# Design review: a minibinder against an MmcQ/YjbR family DNA-binding protein

The target is an MmcQ/YjbR family DNA-binding protein.

Target sequence: MTRQAKHGLSAAQLDALCGHWPGVSRDTKWGVDRVFSVGSKMFAVMPSDGSEGGRLSCKVADQRFLELTDQPGIIPAPYLARAHWISIVEPQRFATAELEAFVLDAYTLVRAKLTKKLQAALGPLPTVKARK

Starting binder sequence: ESERERQKREILEMARRVFRENGFSEEELRVFERFIEEAYKKGPNPPAFLEYYLDDYDGAREFIEEFRQ

In silico complex, binder last:
């Protein structure tokens, strides 16, 4: 029996992945964008209705920005390039697990910039469970 | 009036209020308002990305300085 890798990440899958993570809030704002925040700071955005090919935009580490935006299917996020956000415009190029890792990294980076008091109140960082 | 024009007006009003309450000058605000106007001409999903700056004042000031040139 051959295990098949899944690709892409839907808004429903993103919500199921990170909706229960400590301090996460979600909102559909200004139209159809689903915005994910920790401590009121955004870390990921995607269309809630699958439009734009399921584009996923998220915060990345400063030192990874140029490397990531050089890859096929990833561009600097519109308006947020200076903040080192990327937009994954062809998410089907990536395994779902890779996209989930991007989301966890974004959450971790943004959470690390919150006050120490708030970070302590959130508890341990979540993990993405290994697929079987 | 289109839904996109209504959204633009609402985010302009929010930006004016938030930035004035948080010590931005009128000159800085005018620069950010010009950015909002341009984003609504061609931006793919401007309101979510614009809201980012309403919650990161240091980032907003840096952006304003670079957008001004």
């Amino acid at each position: 029996m051959t295990r098949q890798a899944k690709h892409g990440l839907s808004a429903a899958q993103l919500d199921a992945l990170c909706g229960h993570w400590p301090g996460v809030s979600r909102d559909t704002k200004w139209g159809v964008d689903r915005v994910f925040s920790v401590g009121s700071k955004m870390f990921a955005v995607m269309p809630s209705d699958g439009s734009e090919g399921g584009r996923l935009s998220c915060k990345v580490a400063d030192q990874r920005f140029l490397e990531l935006t050089d890859q096929p299917g990833i561009i600097p996020a519109p308006y947020l390039a200076r903040a080192h956000w990327i937009s994954i415009v062809e998410p089907q190029r990536f395994a779902t697990a890779e996209l989930e890792a991007f989301v966890l990294d974004a959450y971790t980076l943004v959470r690390a910039k919150l006050t120490k008091k708030l970070q302590a109140a959130l508890g341990p960082l979540p993990t993405v469970k290994a697929r079987k | 009036e289109s839904e996109r024009e209504r959204q633009k007006r609402e985010i302009l009003e929010m930006a004016r209020r938030v930035f004035r309450e948080n010590g931005f000058s009128e000159e800085e605000l005018r620069v950010f308002e010009r950015f909002i106007e341009e984003a609504y001409k061609k931006g793919p999903n401007p309101p979510a990305f614009l809201e980012y700056y309403l919650d990161d004042y240091d980032g907003a000031r840096e952006f304003i300085e670079e957008f001004r040139q």

All structures and outcomes described here are computed, and none has been confirmed by experiment.

## The end of helix 3 and target K41

The first variant makes the replacement D55T at the end of binder helix 3, where the aspartate lies against target K41 and forms both a salt bridge and a backbone hydrogen bond with it. Predicted binding is essentially unchanged, and the starting design remains the parent. Threonine keeps only the backbone bond, which suggests that the salt bridge contributes little.

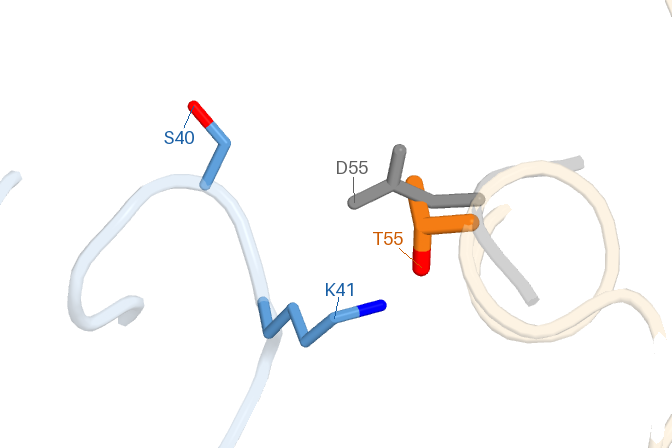
D55T beside target S40 and K41, with the old side chain in gray, the new one in orange and target residues in blue. Only one of the repeated predictions is pictured each time, with dashes for its possible hydrogen bonds; the discussion ignores those that don't recur across predictions.

D55E lengthens the same K41-facing side chain while preserving its charge. This variant ranks level with the parent and is not kept. Glutamate also retains just the backbone bond, while binder A48 gains one to target D33. A contact made through the backbone would explain the tolerance for different side chains.

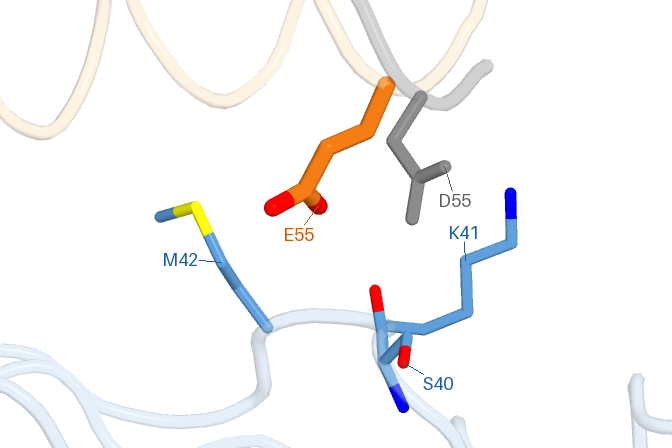
D55E with target S40, K41 and M42.

## Helix 3 and the surface around target L80

Y52R and E66I come together. Binder Y52, on helix 3, rests on target M42, L80, A83 and W85, and binder E66, on helix 4, forms a salt bridge with target R82. The pair is predicted to weaken binding, and the complex is too uncertain for new contacts to be read. Placing a charge on a nonpolar patch and removing a salt bridge are both plausible costs.

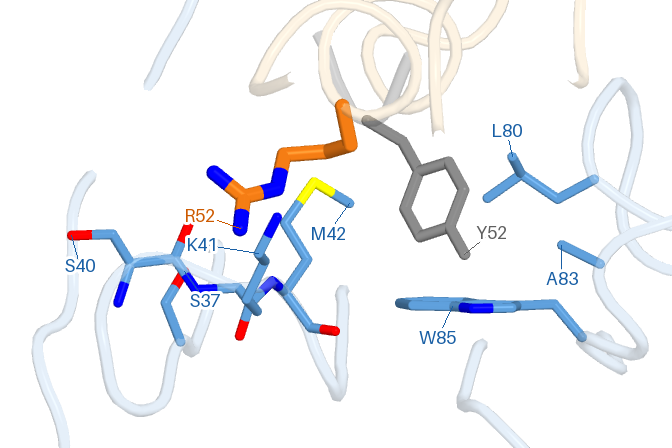
Y52R overlaid on the parent's pose, near target K41, M42, L80, A83 and W85.

Y53M replaces a binder tyrosine that touches target L80 and hydrogen bonds to the backbone of target Y79. The variant ranks lower than the parent and cannot be placed reliably on the target. Methionine has neither the flat ring nor the hydroxyl, and either loss could matter.

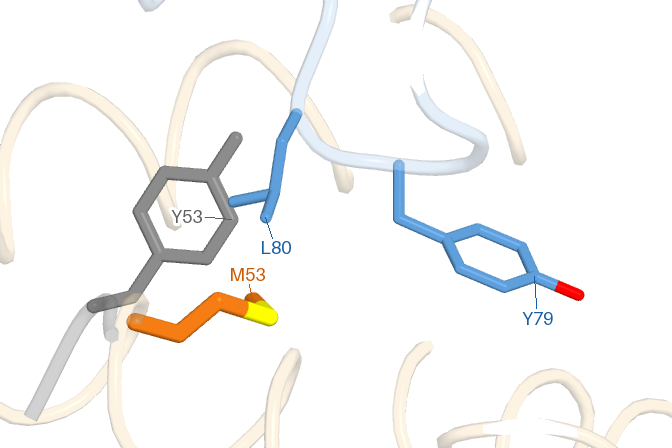
Y53M next to target Y79 and L80.

Binder F49 spans target S57, P78, Y79 and L80, and the next variant carries F49G. The replacement is computed to be unfavorable, with no dependable bound arrangement. Glycine probably leaves this surface uncovered, and its flexibility may also loosen helix 3.

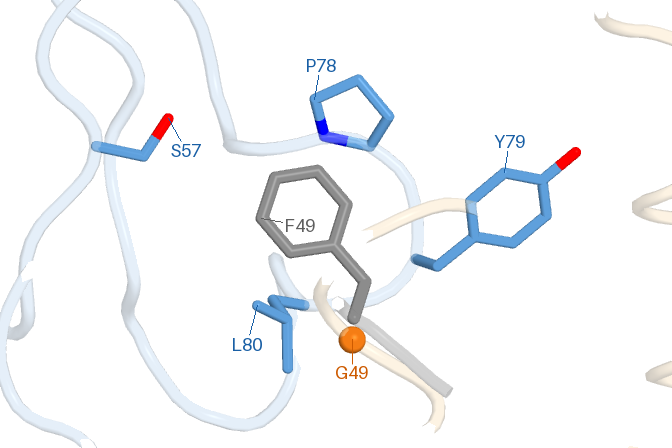
F49G with target S57, P78, Y79 and L80.

F49Y adds a hydroxyl to that same ring, alongside G59E at a helix 4 position with no consistent target contact. This variant is predicted to bind more tightly and becomes the parent. Y49 stays against target S57, Y79 and L80 and hydrogen bonds to R55 and S57. E59 only grazes target A83, while binder D56 gains a salt bridge to target K41. The hydroxyl seems suited to the polar rim of this site, although the credit cannot be divided between the replacements.

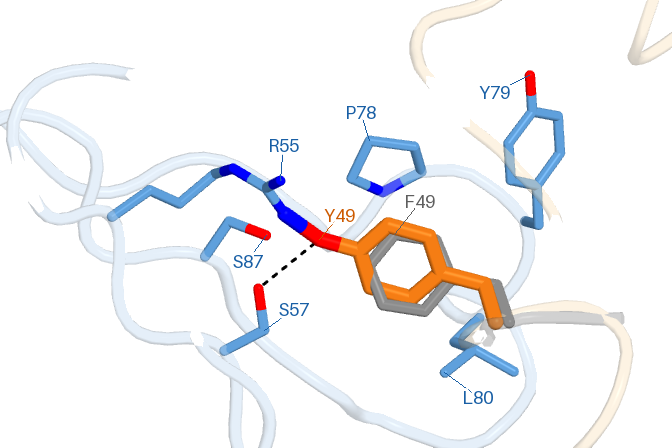
F49Y among target R55, S57, P78, Y79, L80 and S87.

E10M, at a helix 1 residue touching target W30, is paired with Y49E, at the tyrosine that bonds to target R55 and S57. Together they are predicted to weaken binding. M10 makes no lasting contact, and E49 reaches target Y79 and L80 without the hydrogen bonds. Binder M14 also leaves target W30, and binder P44 leaves target P78. A carboxylate is probably a poor substitute for a ring here, but the losses at W30 may contribute.

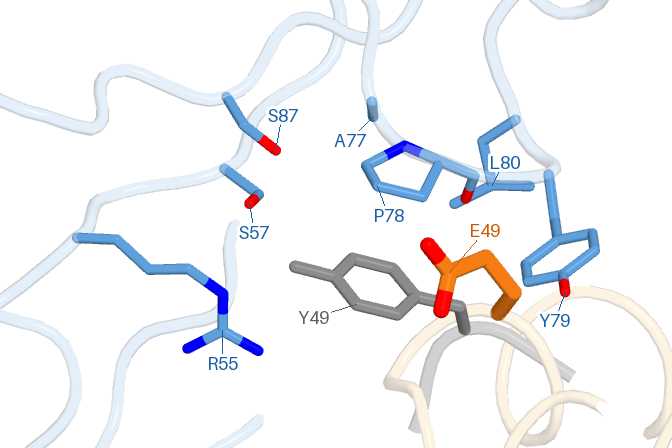
Y49E with target R55, S57 and the stretch from A77 to L80.

## Target K41, M42 and their neighbors

D56W changes the binder loop residue after helix 3, whose aspartate pairs with target K41. The variant ranks below the parent. Tryptophan still lies against the lysine but cannot form the salt bridge, and binder P44 loses its contacts with target P78 and Y79. Charge appears more useful than bulk at this position.

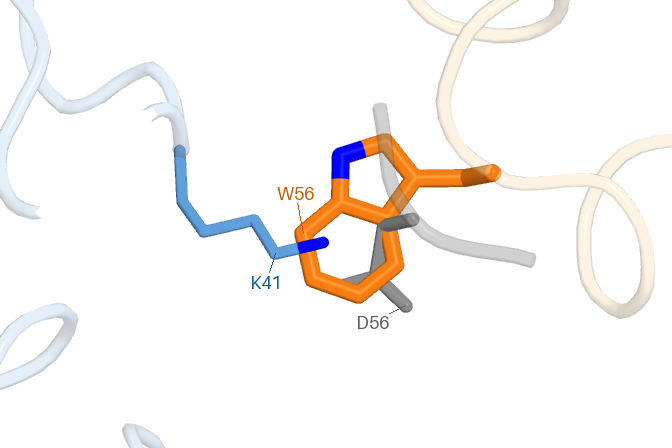
D56W beside target K41.

Y52Q alone replaces the binder ring that covers target M42, L80, A83 and W85. This variant is predicted to bind much more weakly, and its position on the target is uncertain. A likely reason is that a polar amide gives up contact with water and gets little in return from these nonpolar side chains.

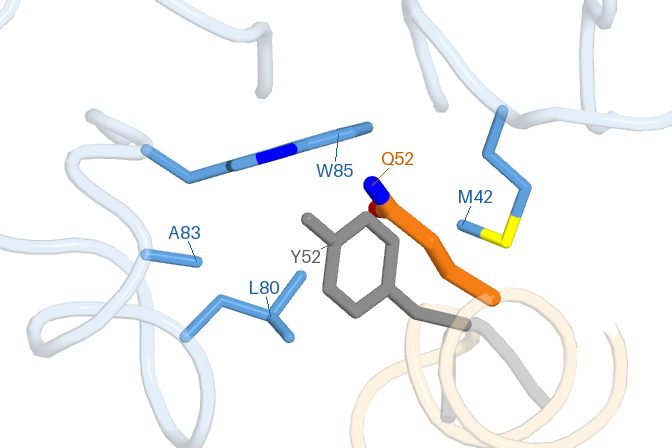
Y52Q superimposed on the parent's pose, with target M42, L80, A83 and W85.

The next variant combines Y52F, at that same patch, with E51P, where the binder glutamate forms a salt bridge to target K29 and a hydrogen bond to target W30. It ranks far lower, and no trustworthy complex emerges. Proline within helix 3 is the natural suspect because it interrupts helical hydrogen bonding, but the effect of phenylalanine alone remains unknown.

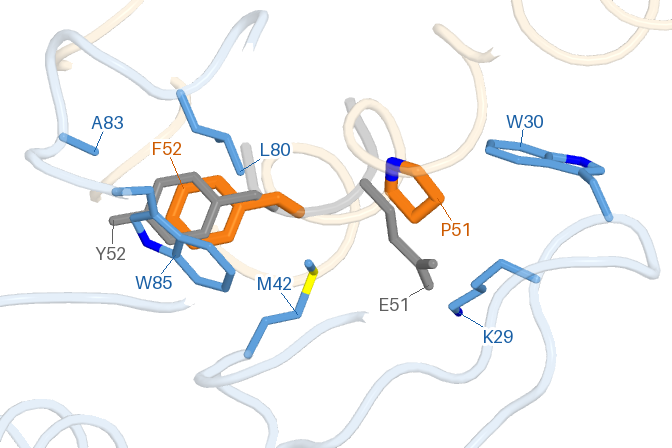
Y52F and E51P with target K29, W30, M42, L80, A83 and W85.

## The target loops bearing Y79 and W30

G43M adds a side chain in the binder loop before helix 3, where glycine only brushes target Y79. The computed effect is about neutral, so the parent stays. M43 settles against Y79, as does binder F63, but binder A39 loses its contact there and binder P44 loses its backbone bond. The gains and losses may simply cancel.

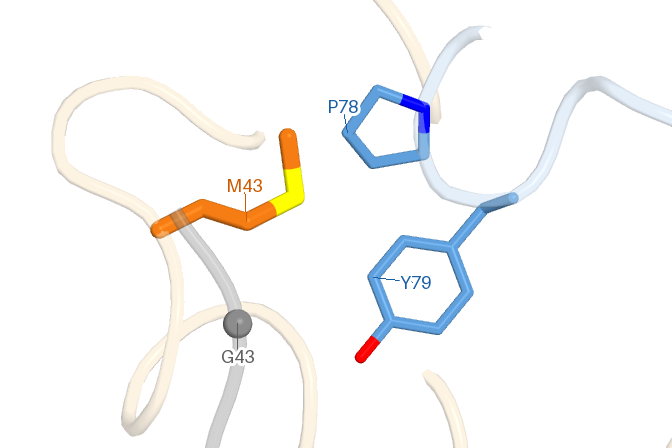
G43M near target P78 and Y79.

Binder A48 sits against target D33, and A48K puts a positive charge there. Predicted binding stays about where it is, and the replacement is not carried forward. Lysine forms a salt bridge with D33, touches target W30 and hydrogen bonds to its backbone. Meanwhile binder Q7 loses its own bond to that backbone, and binder M14 and P46 lose contacts, so the new interactions seem to come at the expense of existing ones.

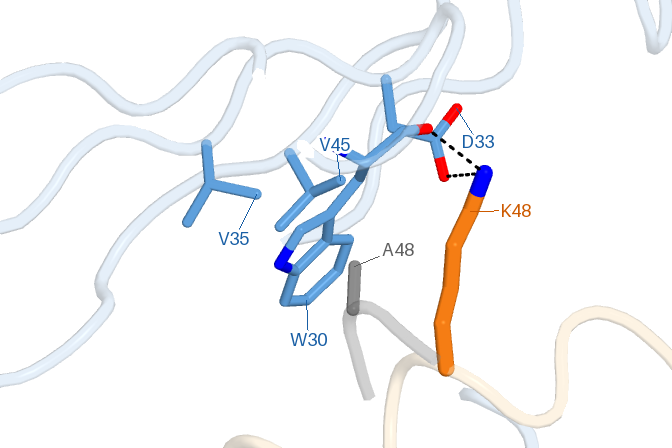
A48K with target W30, D33, V35 and V45.

## Around target L80 and A83

Y52V puts a small, branched side chain in place of the tyrosine over target M42, L80, A83 and W85. It is predicted to strengthen binding, and the variant becomes the parent. Valine keeps all of these contacts except A83. Elsewhere, binder Y49 now meets target P78, binder L50 meets target Y79, and binder E51 leans on target W30. Given the result with glutamine, the patch appears to need nonpolar character, and a compact residue may let helix 3 sit closer.

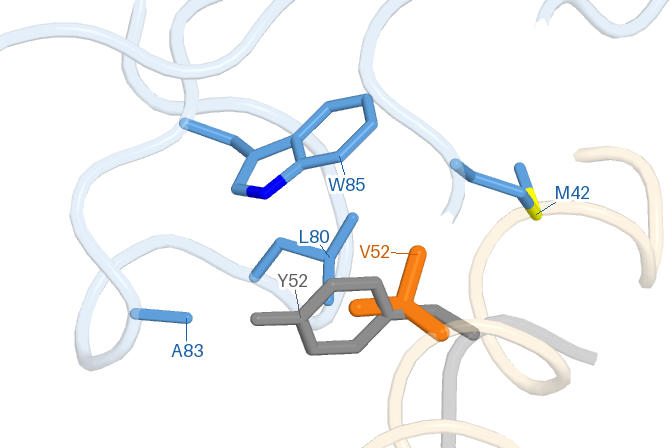
Y52V against target M42, L80, A83 and W85.

Q7M and Y49I are made together. Binder Q7, on helix 1, touches target W30, while binder Y49 contacts target V45, S57, P78, Y79 and L80 and hydrogen bonds to S57. The combination is computed to be strongly unfavorable. M7 still touches W30, but I49 reaches only Y79 and L80, and binder L50 loses its contact with Y79. The smaller footprint points toward position 49, though Q7M cannot be excluded.

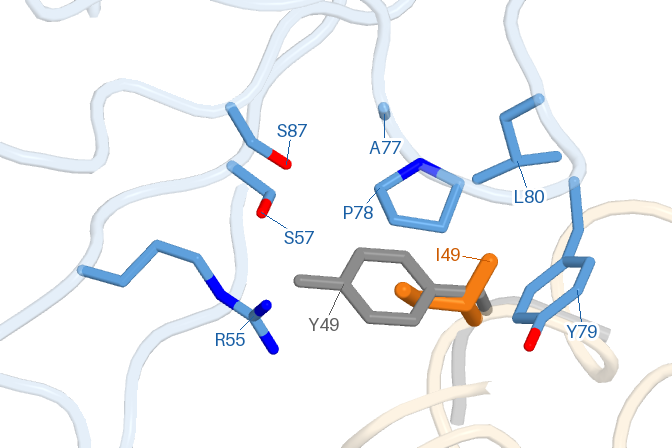
Y49I with target R55, S57, A77, P78, Y79, L80 and S87.

Q7V changes the same W30-facing glutamine, and the accompanying E59Q neutralizes a binder residue that now rests on target A83. Much weaker binding is predicted, with no reliable placement of the binder. The parent's contacts do not explain so large a drop, and either replacement could be responsible.

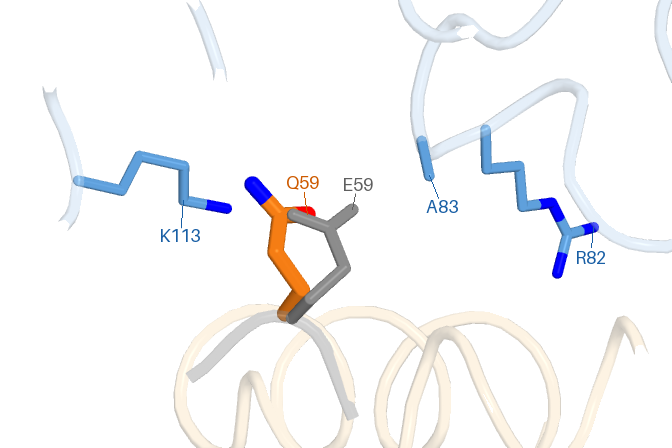
E59Q laid over the parent's pose, with target R82, A83 and K113.

## Helix 3 along target W30 and M42

P47A replaces a proline near the start of binder helix 3 that touches target W30. It comes with D55T, where the aspartate now makes only its backbone bond to target K41. The variant ranks higher, and both replacements pass into the parent. Each position keeps its contact, while binder E51 shifts its packing from target W30 to M42 and binder L50 leaves target Y79. The neutral result for D55T in the starting design hints that P47A matters more, perhaps by relaxing the helix, but that comparison involves a different parent.

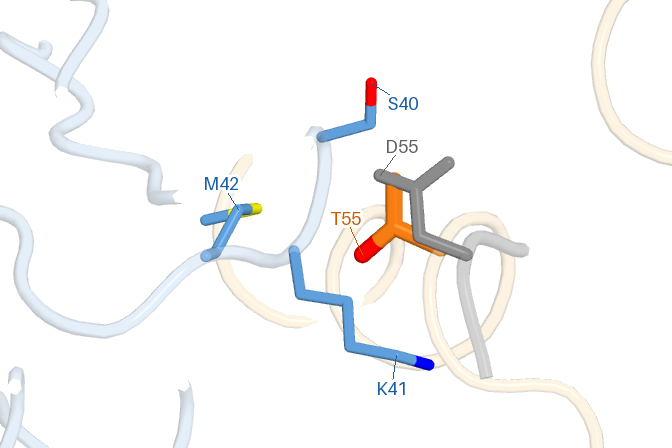
D55T alongside target S40, K41 and M42.

E51Y replaces the binder glutamate that lies against target K29 and M42, with a salt bridge to K29 and a hydrogen bond to target W30. The replacement is computed to be favorable and is kept. Tyrosine gives up those polar interactions and fits against target K29, W30, V35 and M42. Binder A48 gains contact with target V45, and binder Y49 with target A77, although Y49 loses its bond to target S57 and helix 1 loses some contact with W30. Covering this largely nonpolar surface with a ring probably outweighs the lost bonds.

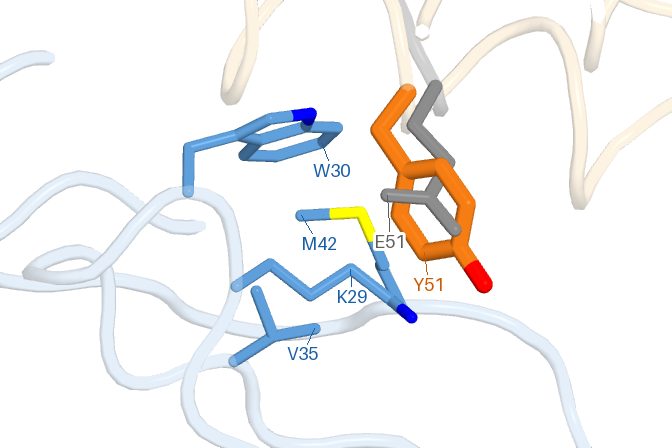
E51Y among target K29, W30, V35 and M42.

## The whole interface

The best design overall carries P47A, F49Y, E51Y, Y52V, D55T and G59E. It ranks far higher than the starting design, and its interface is predicted with confidence.

Final binder sequence: ESERERQKREILEMARRVFRENGFSEEELRVFERFIEEAYKKGPNPAAYLYVYLTDYDEAREFIEEFRQ

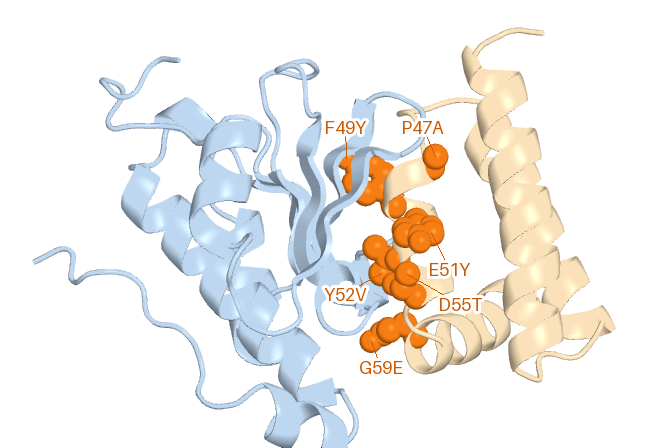
The final complex, with the target in pale blue, the binder in pale orange and side chains that differ from the start as orange spheres.

The predictions favor an interface carried by binder helix 3, with a largely nonpolar face running from target W30 across M42 to Y79 and L80. They favor tyrosine at binder position 49, covering target A77 through L80 and bonding to R55, and at 51, against target K29, W30, V35 and M42. Tyrosine is also preferred at 53, where it reaches the backbone of target Y79. Position 52 does best with a compact hydrophobic residue, valine, against target M42, L80 and W85.

Around this core, alanine suffices at binder positions 47 and 48, and position 55 tolerates several side chains. The favored design keeps binder Q7 and I11 on target W30 and has an acidic edge, with binder D56 and E59 pairing with target K113 and binder E66 with target R82. Of these acids, only D56 is supported by a replacement made on its own.

The predictions argue against glycine at binder position 49, glutamine at 52, methionine at 53 and tryptophan at 56. Paired replacements give less direct warnings against glutamate or isoleucine at 49, proline at 51 and arginine at 52. Longer side chains at 43 and 48 add contacts while others disappear, and bring no predicted gain in binding.